Antibody Fv variants against a Shewanella DUF7716 protein

The starting design is an antibody Fv modelled against a DUF7716 domain-containing protein from Shewanella. All structures and binding effects here are computed, not measured. HC and LC mark the binder's heavy and light chains, and numbering runs sequentially along each chain.

Target: MRLTLTLETLLSQLGSFSWHLDVYKALEQPLNPTMAVLIIDDELEEERDQQDDPLDPQTQGYQYFLSIADLQSIKANLEQQMPNATLHDLIHAVSYYDQTDAYMNLES

Starting design: VH: QVQLVQSGAEVKKPGASVKVSCKASGYVYLFASMHWVRQAPGQGLEWMGYIIAGLGSIKYNEKFKGKATMTSDTSASTAYMELSSLRSDDTAVYYCARPADGEQFASYWGQGTTVTVSS VL: DIVMTQSPSTLSASVGDRVTITCKASQSIKNNLAWYQQKPGKAPKLLISDASTLQSGVPSRFSGSGSGTEFTLTISSLQPDDFATYFCQQDDKYRVTFGQGTKLEIK

The predicted pose of the binder on its target:
């Protein structure tokens, strides 16, 4: 089964998602709050409707983005540096991680 | 605060089935995992699988495929695990468990349901 | 399947002792390991997540260390309340597995 949310909805409810879930996003878009993301349990579940290769998210304009675990770790790291981080701050931290494979380090 | 309250002990004959319930109270997230774990008398813990009710995602440990069926009733915040074709070696305590928000490992456990299968 | 092997299976110790319990994975699980305490007739209690992260309300005499394939739970000064069975659990692969348990008994 698949769930579609906006990026901001996912990030505002991030703690309510199982860490095993994978997130897919639209190809080649800069991250923005209203963009669609797909939540998929495709690695470890027996979801027969979604395991057919022709149902590849890429054929529908989606590519692998990050796992829920990755997003939760990014948020935790940001909040250690910025206790009152906003949603936009989190989107910037996620974008940085997605591009660099490293956590964003705030300037002093 | 999350609490998991399981149904009461069951005594069954070989060949019967049993359905164990796990009612969550407090703040319950639809997209969190609920896990089932069994413990035979004097033995260690065995992971049986998980269900994510909001996605309808279910993963079984291969050992329990065909034996266990996990379901949920999201309107009642209740998970179920049914065991079919019971044998004496299905005698165990069965736990439901789930992680806290944002955590990987289960910090909330039901009290356990003892299922005894005897001829 | 990732096999989790605990040692020792039974450990006898006295109040005040420093004890260690070891968990070995059959393949690398990075730091995806938890430690649980279980007393007779009770559900397991999560002590440590992610190999070394102490859970809220767990006494500081408990600590965890290790990564990859070898992990250790340490109790720095054993208290009467610590006599129980301890389990490790991994969750880095396609399925969850527990170690067979270590029973910590009064000497």
């Amino acid at each position: 089964m698949r769930l579609t949310l906006t990026l901001e909805t996912l990030l505002s409810q991030l703690g309510s998602f199982s860490w095993h879930l994978d997130v897919y996003k639209a190809l080649e878009q800069p991250l923005n709050p209203t963009m669609a993301v797909l939540i998929i349990d495709d690695e470890l579940e027996e979801e027969r409707d979604q395991q057919d290769d022709p149902l590849d998210p890429q054929t529908q304009g989606y590519q692998y983005f990050l796992s829920i675990a990755d997003l939760q770790s990014i948020k935790a790291n940001l909040e250690q540096q910025m206790p009152n981080a906003t949603l936009h701050d989190l989107i910037h931290a996620v974008s940085y991680y997605d591009q660099t494979d490293a956590y964003m380090n705030l300037e002093s | 605060q999350v609490q998991l309250v399981q149904s009461g002990a069951e005594v069954k004959k070989p060949g019967a089935s049993v359905k164990v319930s796990c009612k969550a109270s407090g703040y319950v997230y639809l997209f969190a995992s609920m896990h089932w774990v069994r413990q035979a008398p004097g033995q260690g813990l065995e992971w049986m699988g998980y269900i994510i009710a909001g996605l309808g995602s279910i993963k079984y440990n291969e050992k329990f495929k065909g034996k266990a069926t996990m379901t949920s009733d999201t309107s009642a915040s209740t998970a179920y695990m049914e065991l079919s074709s019971l044998r004496s070696d299905d005698t165990a305590v069965y736990y439901c468990a789930r992680p806290a928000d944002g955590e990987q490992f289960a910090s909330y456990w039901g009290q356990g349901t003892t299922v005894t299968v005897s001829s | 399947d990732i096999v989790m092997t605990q040692s020792p299976s039974t450990l006898s110790a006295s109040v005040g002792d420093r004890v260690t319990i070891t968990c070995k994975a059959s393949q690398s699980i990075k730091n995806n390991l938890a430690w649980y305490q279980q007393k007779p007739g009770k559900a397991p209690k999560l002590l440590i997540s992610d190999a070394s992260t102490l859970q809220s309300g767990v006494p500081s005499r408990f600590s965890g260390s290790g990564s990859g394939t070898e992990f250790t739970l340490t109790i720095s000064s054993l208290q009467p309340d610590d006599f129980a069975t301890y389990f490790c659990q991994q969750d880095d692969k396609y399925r969850v597995t527990f170690g067979q348990g270590t029973k910590l008994e009064i000497k």

In CDR-H1, HC Phe31 lies against target Leu3 and Phe17, while the backbones of HC Phe31 and Ala32 hydrogen bond to those of target Ser18 and Ser16. In CDR-H2, HC Ile52 and Leu55 cover target Leu21, and HC Tyr50 and Ser57 meet target Asp41. HC Asp101 and Gly102 sit at target Gly15. Target Trp19 touches both HC Gln104 and LC Asp91, which also hydrogen bonds to target His20. Each mutant is compared with its parent, the best design up to that point.

1. HC p.Phe31Ile with LC p.Lys93Trp ranks far lower. The mutant has no reliable pose, so its contacts are unknown. Losing the ring against target Leu3 and Phe17 is a plausible cost, since LC Lys93 has no stable contact to lose, but the added tryptophan could also interfere.

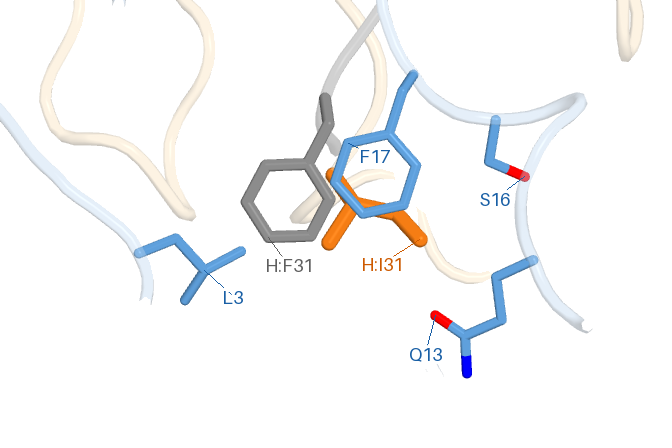
HC p.Phe31Ile, with the old side chain gray, the new one orange, and target Leu3, Gln13, Ser16 and Phe17 blue. In every panel, a dashed line is a polar contact in that particular model; the text counts only contacts that most of the models share.

2. Pairing HC p.Tyr50Phe with LC p.Tyr94Trp makes binding less likely, by the model. The first mutation removes the hydroxyl that bonds to target Asp41, and the second enlarges a residue grazing target Glu43. Either could be responsible, and no dependable pose emerges.

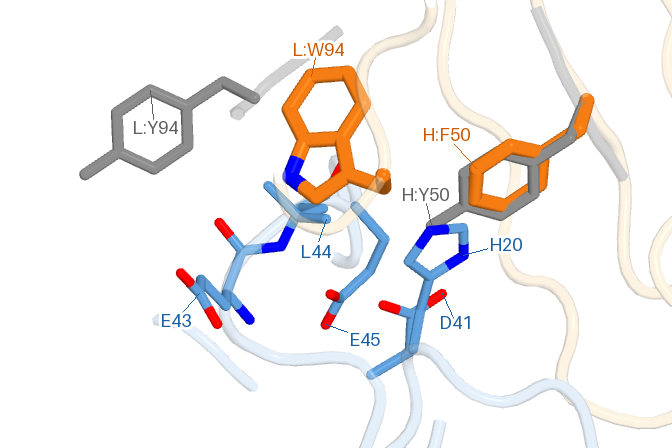
HC p.Tyr50Phe and LC p.Tyr94Trp, overlaid on the parent's pose near target His20, Asp41 and Glu43.

3. HC p.Gln104Lys ranks higher and becomes the parent. Both side chains rest on target Trp19 from CDR-H3, so the contacts alone do not explain the gain. Lysine's positive charge may suit the electron-rich indole ring, or this generally acidic target.

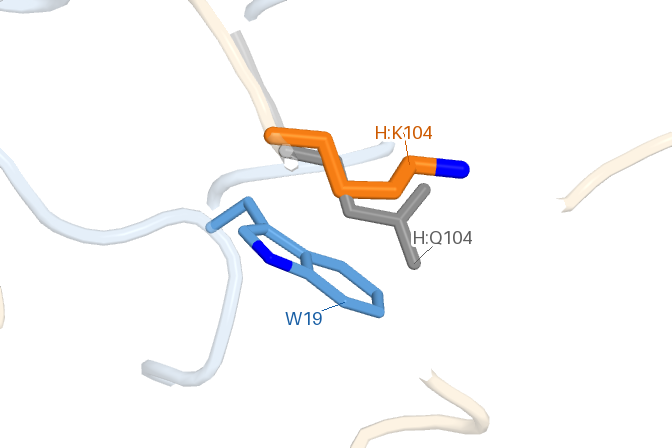
HC p.Gln104Lys beside target Trp19.

4. With HC p.Ser33Pro, the design ranks far lower. The serine only brushes target Ser18 and His20, yet the mutant cannot be placed with confidence. Proline lacks an amide hydrogen and restricts the backbone, which this version of CDR-H1 may tolerate poorly.

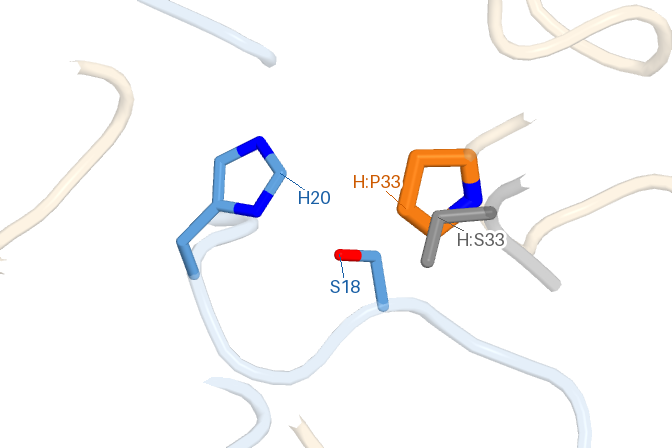
HC p.Ser33Pro near target Ser18 and His20.

5. HC p.Ala32Leu plus LC p.Tyr94Gly is more likely to bind, by the model, and both mutations carry forward. Leucine settles against target Ser16 and Phe17, where alanine offers little contact, while glycine gives up the tyrosine's packing on target Glu43. The HC Phe31 and Ser33 backbones gain hydrogen bonds to target Ser18, and HC Tyr50 replaces LC Asp91 in bonding to target His20. CDR-H1 appears better seated, though neither mutation can be credited alone.

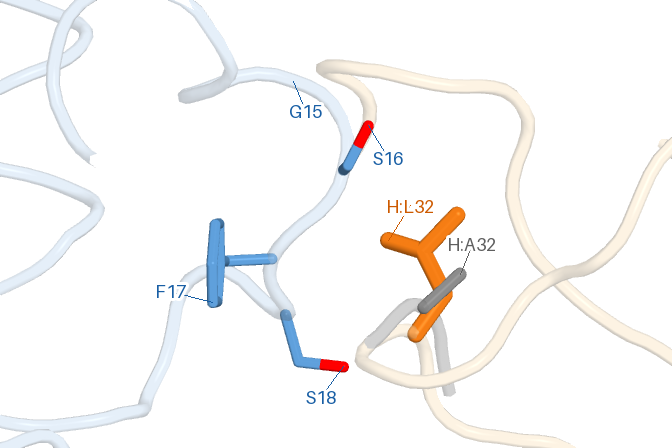
HC p.Ala32Leu with target Gly15, Ser16, Phe17 and Ser18.

6. The double mutant HC p.Leu55Trp and p.Gly56Trp ranks far lower. The parent's leucine fits against target Arg2, Leu3 and Leu21, whereas the tryptophans merely graze target Met1. The newly gained hydrogen bonds to target Ser18 and His20 also disappear, suggesting that so much bulk in CDR-H2 shifts the wider interface.

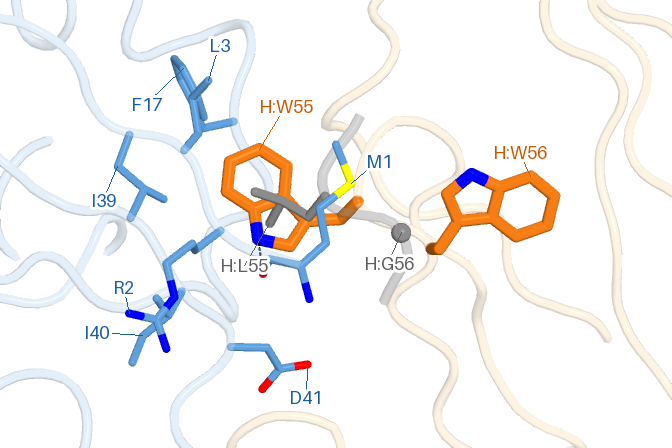
HC p.Leu55Trp and p.Gly56Trp among target residues including Met1, Arg2 and Leu3.

7. HC p.Phe31Tyr ranks about level, so the parent stays. Tyrosine keeps the packing on target Leu3 and Phe17 and the backbone bonds to target Ser18. There seems to be room for the hydroxyl, but no evident benefit.

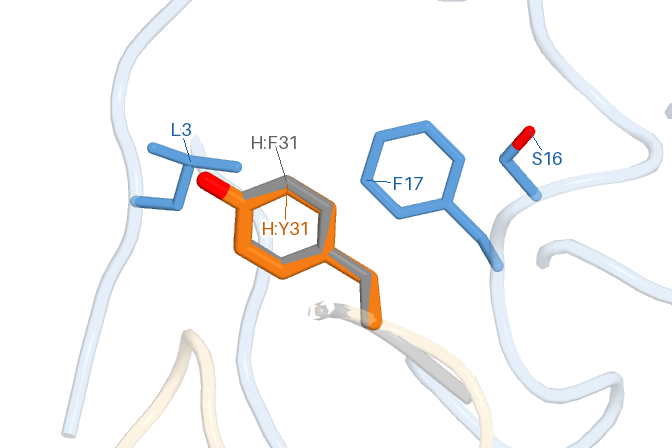
HC p.Phe31Tyr beside target Leu3, Ser16 and Phe17.

8. HC p.Ser33Pro, made on the current parent, leaves the ranking essentially unchanged and is not kept. Proline loses the serine's backbone hydrogen bond to target Ser18, while LC Arg95 gains a salt bridge to target Glu43 that may compensate. The contrast with mutant 4 shows how much a mutation's predicted cost depends on its background.

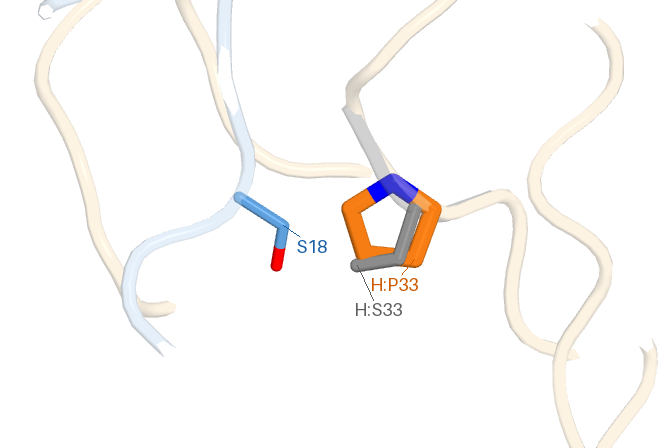
HC p.Ser33Pro next to target Ser18.

9. Together, HC p.Leu55Gln and p.Gly56Arg make binding much less likely, by the model. Glutamine holds none of the leucine's contacts with target Arg2, Leu3 and Leu21. The arginine's backbone bonds to target Met1, and CDR-H1 adds backbone bonds to target Ser16, but these apparently cannot replace the hydrophobic packing.

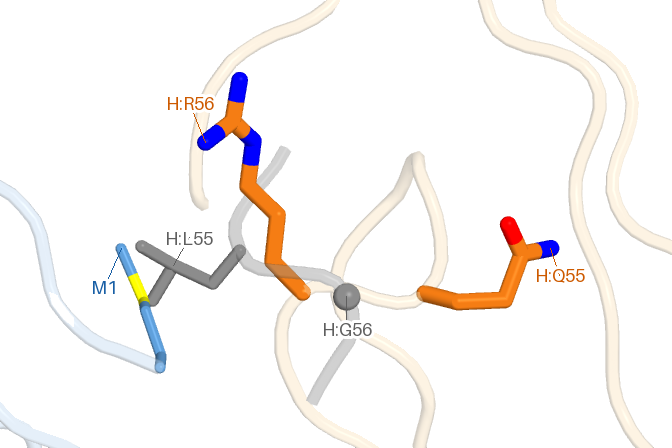
HC p.Leu55Gln and p.Gly56Arg near target Met1, with the parent overlaid on the mutant's pose.

10. HC p.Lys104Asp ranks far lower. Aspartate still touches target Trp19, so the likely problem is chemical: a short, negative side chain replaces a long, positive one. That reading agrees with lysine's advantage over glutamine.

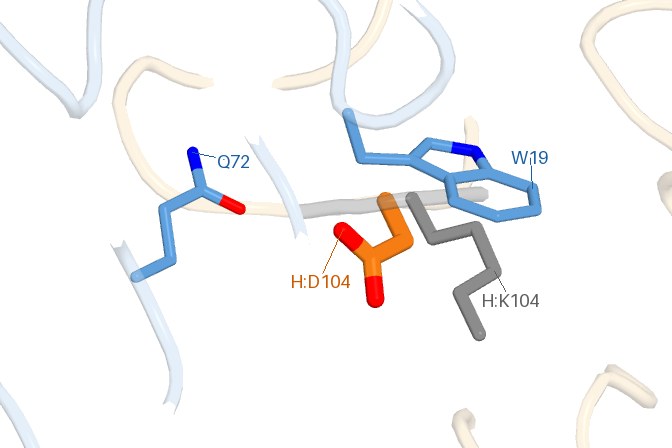
HC p.Lys104Asp with target Trp19 and Gln72.

11. Combining HC p.Phe31Glu and p.Ser33Gly sends the design far down the ranking. No trustworthy pose remains. A carboxylate is probably a poor partner for target Leu3 and Phe17, and glycine may loosen the backbone that bonds to target Ser18.

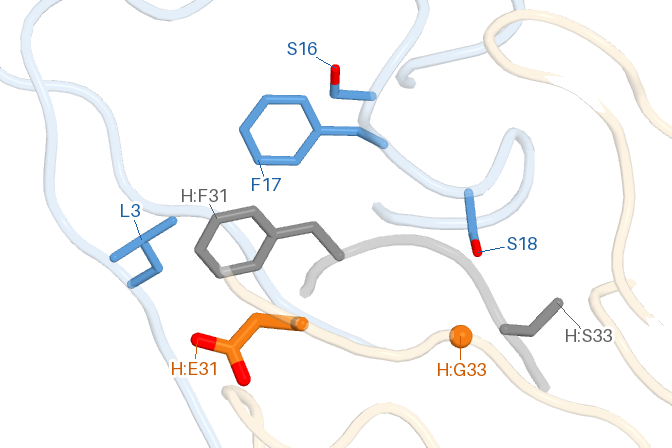
HC p.Phe31Glu and p.Ser33Gly, overlaid on the parent's pose near target Leu3, Phe17 and Ser18.

12. HC p.Gly102Met with p.Lys104Val ranks lower. Methionine preserves the backbone bond to target Gly15 and adds packing there and on target Gln72, while valine stays against target Trp19. Losing the lysine may outweigh the added contact, although the two effects are not separated.

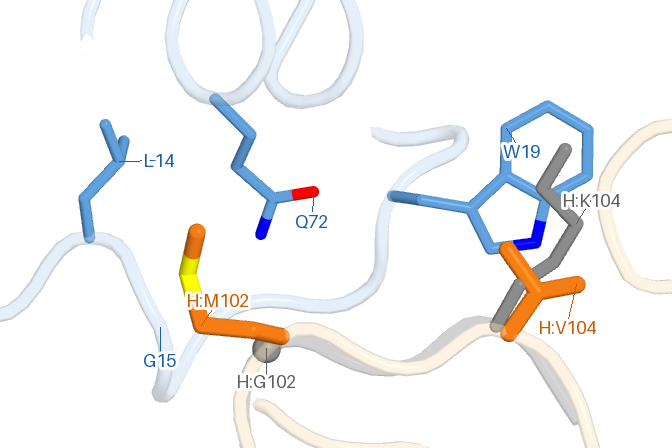
HC p.Gly102Met and p.Lys104Val with target Gly15, Trp19 and Gln72.

13. The mutant carrying HC p.Glu103Lys and p.Lys104Pro is less likely to bind, by the model. Proline still meets target Trp19, and HC Gly102 gains a backbone bond to it. The new lysine, replacing a glutamate with no lasting contact, only skims that tryptophan. A charge moved one position along may be no substitute, or proline may strain the loop.

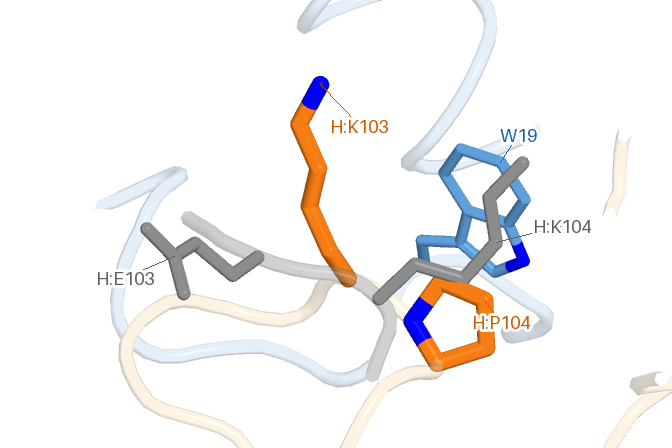
HC p.Glu103Lys and p.Lys104Pro near target Trp19.

14. HC p.Ile52Gln plus LC p.Asp91Trp ranks far lower. In the parent, these positions touch target Leu21 and Trp19, respectively. Added polarity at the first or crowding at the second could be the cause, but the mutant's pose is too uncertain to tell.

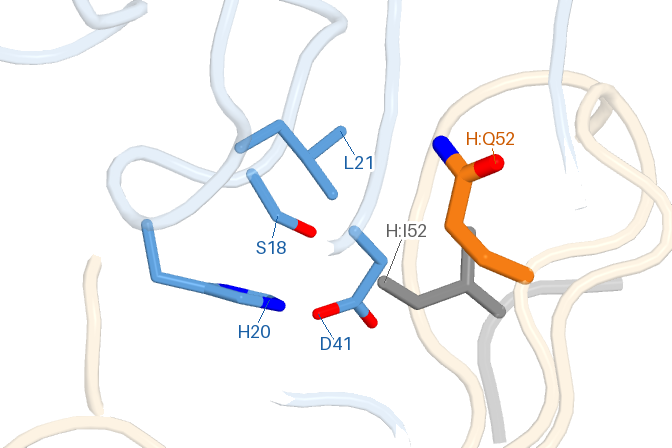
HC p.Ile52Gln with target Ser18, His20, Leu21 and Asp41.

15. LC p.Lys93Arg makes no clear difference to the ranking, and the parent is retained. Arginine keeps the contact with target Glu43 and adds a salt bridge. Such pairs often gain little, perhaps here too, because both charges must give up some water.

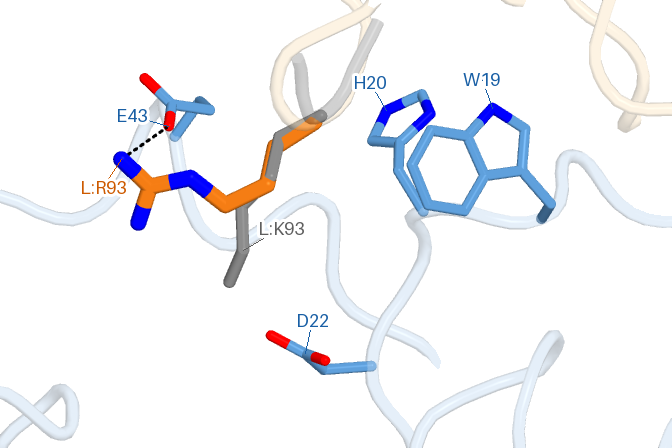
LC p.Lys93Arg near target Trp19, His20, Asp22 and Glu43.

16. HC p.Tyr29Ser with p.Phe31Tyr ranks higher and becomes the parent. HC Tyr29 has no consistent contact, whereas the small serine nestles against target Ser16 and hydrogen bonds to its backbone. HC Tyr31 keeps the phenylalanine's contacts, and HC Asp101 stops packing on target Gly15. Because p.Phe31Tyr alone is neutral in mutant 7, the serine probably drives the gain, alone or in concert with it.

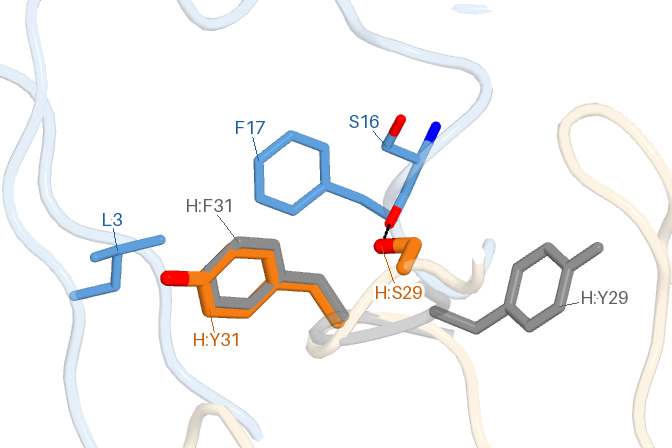
HC p.Tyr29Ser and p.Phe31Tyr beside target Leu3, Ser16 and Phe17.

17. With HC p.Tyr31Trp and p.Ser57Asn, binding is less likely, by the model. Tryptophan retains the aromatic packing and also reaches target Ser16, but asparagine trades the serine's hydrogen bond to target Asp41 for contact with target Leu44. HC Leu55 also loses target Leu3. Either loss could account for the drop.

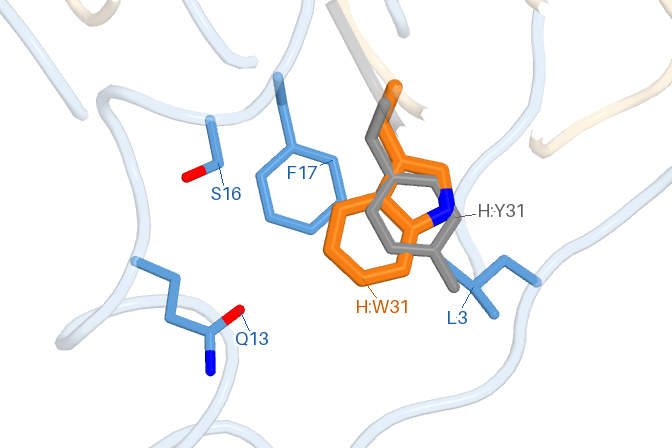
HC p.Tyr31Trp with target Leu3, Gln13, Ser16 and Phe17.

18. HC p.Tyr50Thr with p.Lys104Trp ranks lower. Tryptophan makes broader contact than lysine, lying against target Trp19 and Ala69 and hydrogen bonding to target Gln72. Threonine, however, loses the tyrosine's bonds to target His20 and Asp41. Those bonds, the lysine's charge, or both seem to matter more than the added surface.

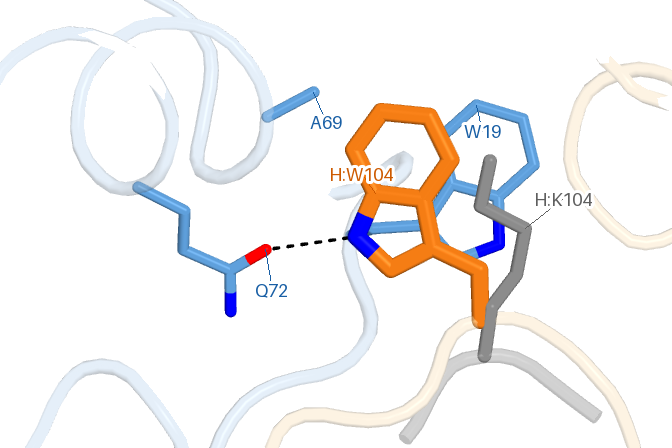
HC p.Lys104Trp with target Trp19, Ala69 and Gln72.

The best design overall is mutant 16, which ranks far higher than the start and has a confidently predicted interface. It carries HC p.Tyr29Ser, p.Phe31Tyr, p.Ala32Leu and p.Gln104Lys, plus LC p.Tyr94Gly.

Final design: VH: QVQLVQSGAEVKKPGASVKVSCKASGYVSLYLSMHWVRQAPGQGLEWMGYIIAGLGSIKYNEKFKGKATMTSDTSASTAYMELSSLRSDDTAVYYCARPADGEKFASYWGQGTTVTVSS VL: DIVMTQSPSTLSASVGDRVTITCKASQSIKNNLAWYQQKPGKAPKLLISDASTLQSGVPSRFSGSGSGTEFTLTISSLQPDDFATYFCQQDDKGRVTFGQGTKLEIK

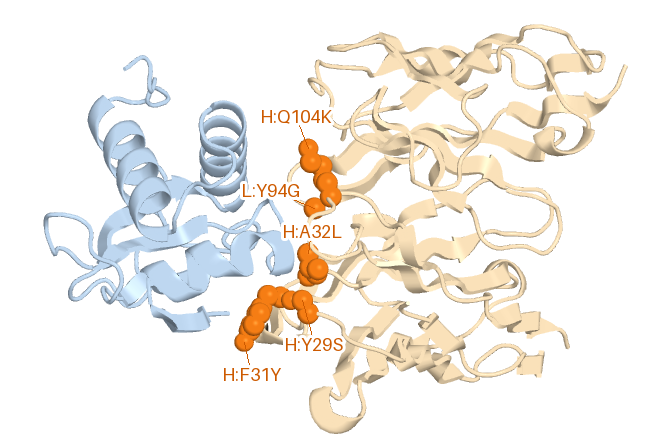
The final complex, with the target pale blue, the binder pale orange, and side chains that differ from the start as orange spheres.

Against this target, the predictions favor a CDR-H1 fitted closely along target Ser16 to Ser18. That means a small hydrogen-bonding residue at HC 29, phenylalanine or tyrosine at HC 31 against target Leu3 and Phe17, and leucine at HC 32, tested only alongside LC Gly94. In CDR-H2, they favor a medium-sized hydrophobic residue at HC 55 for target Leu3 and Leu21, with the hydroxyls of HC Tyr50 and Ser57 facing target Asp41. HC Lys59 pairs with target Glu43 in the final model, though its contribution is untested. At target Trp19, the preferred partner is lysine at HC 104.

The predictions argue against an acid at HC 104 and, in some backgrounds, proline at HC 33. Paired mutations also suggest avoiding nonaromatic residues at HC 31, bulky or polar replacements at HC 55 and 56, and loss of the tyrosine at HC 50. Extra contacts tend not to improve predicted binding when they come at the expense of these interactions.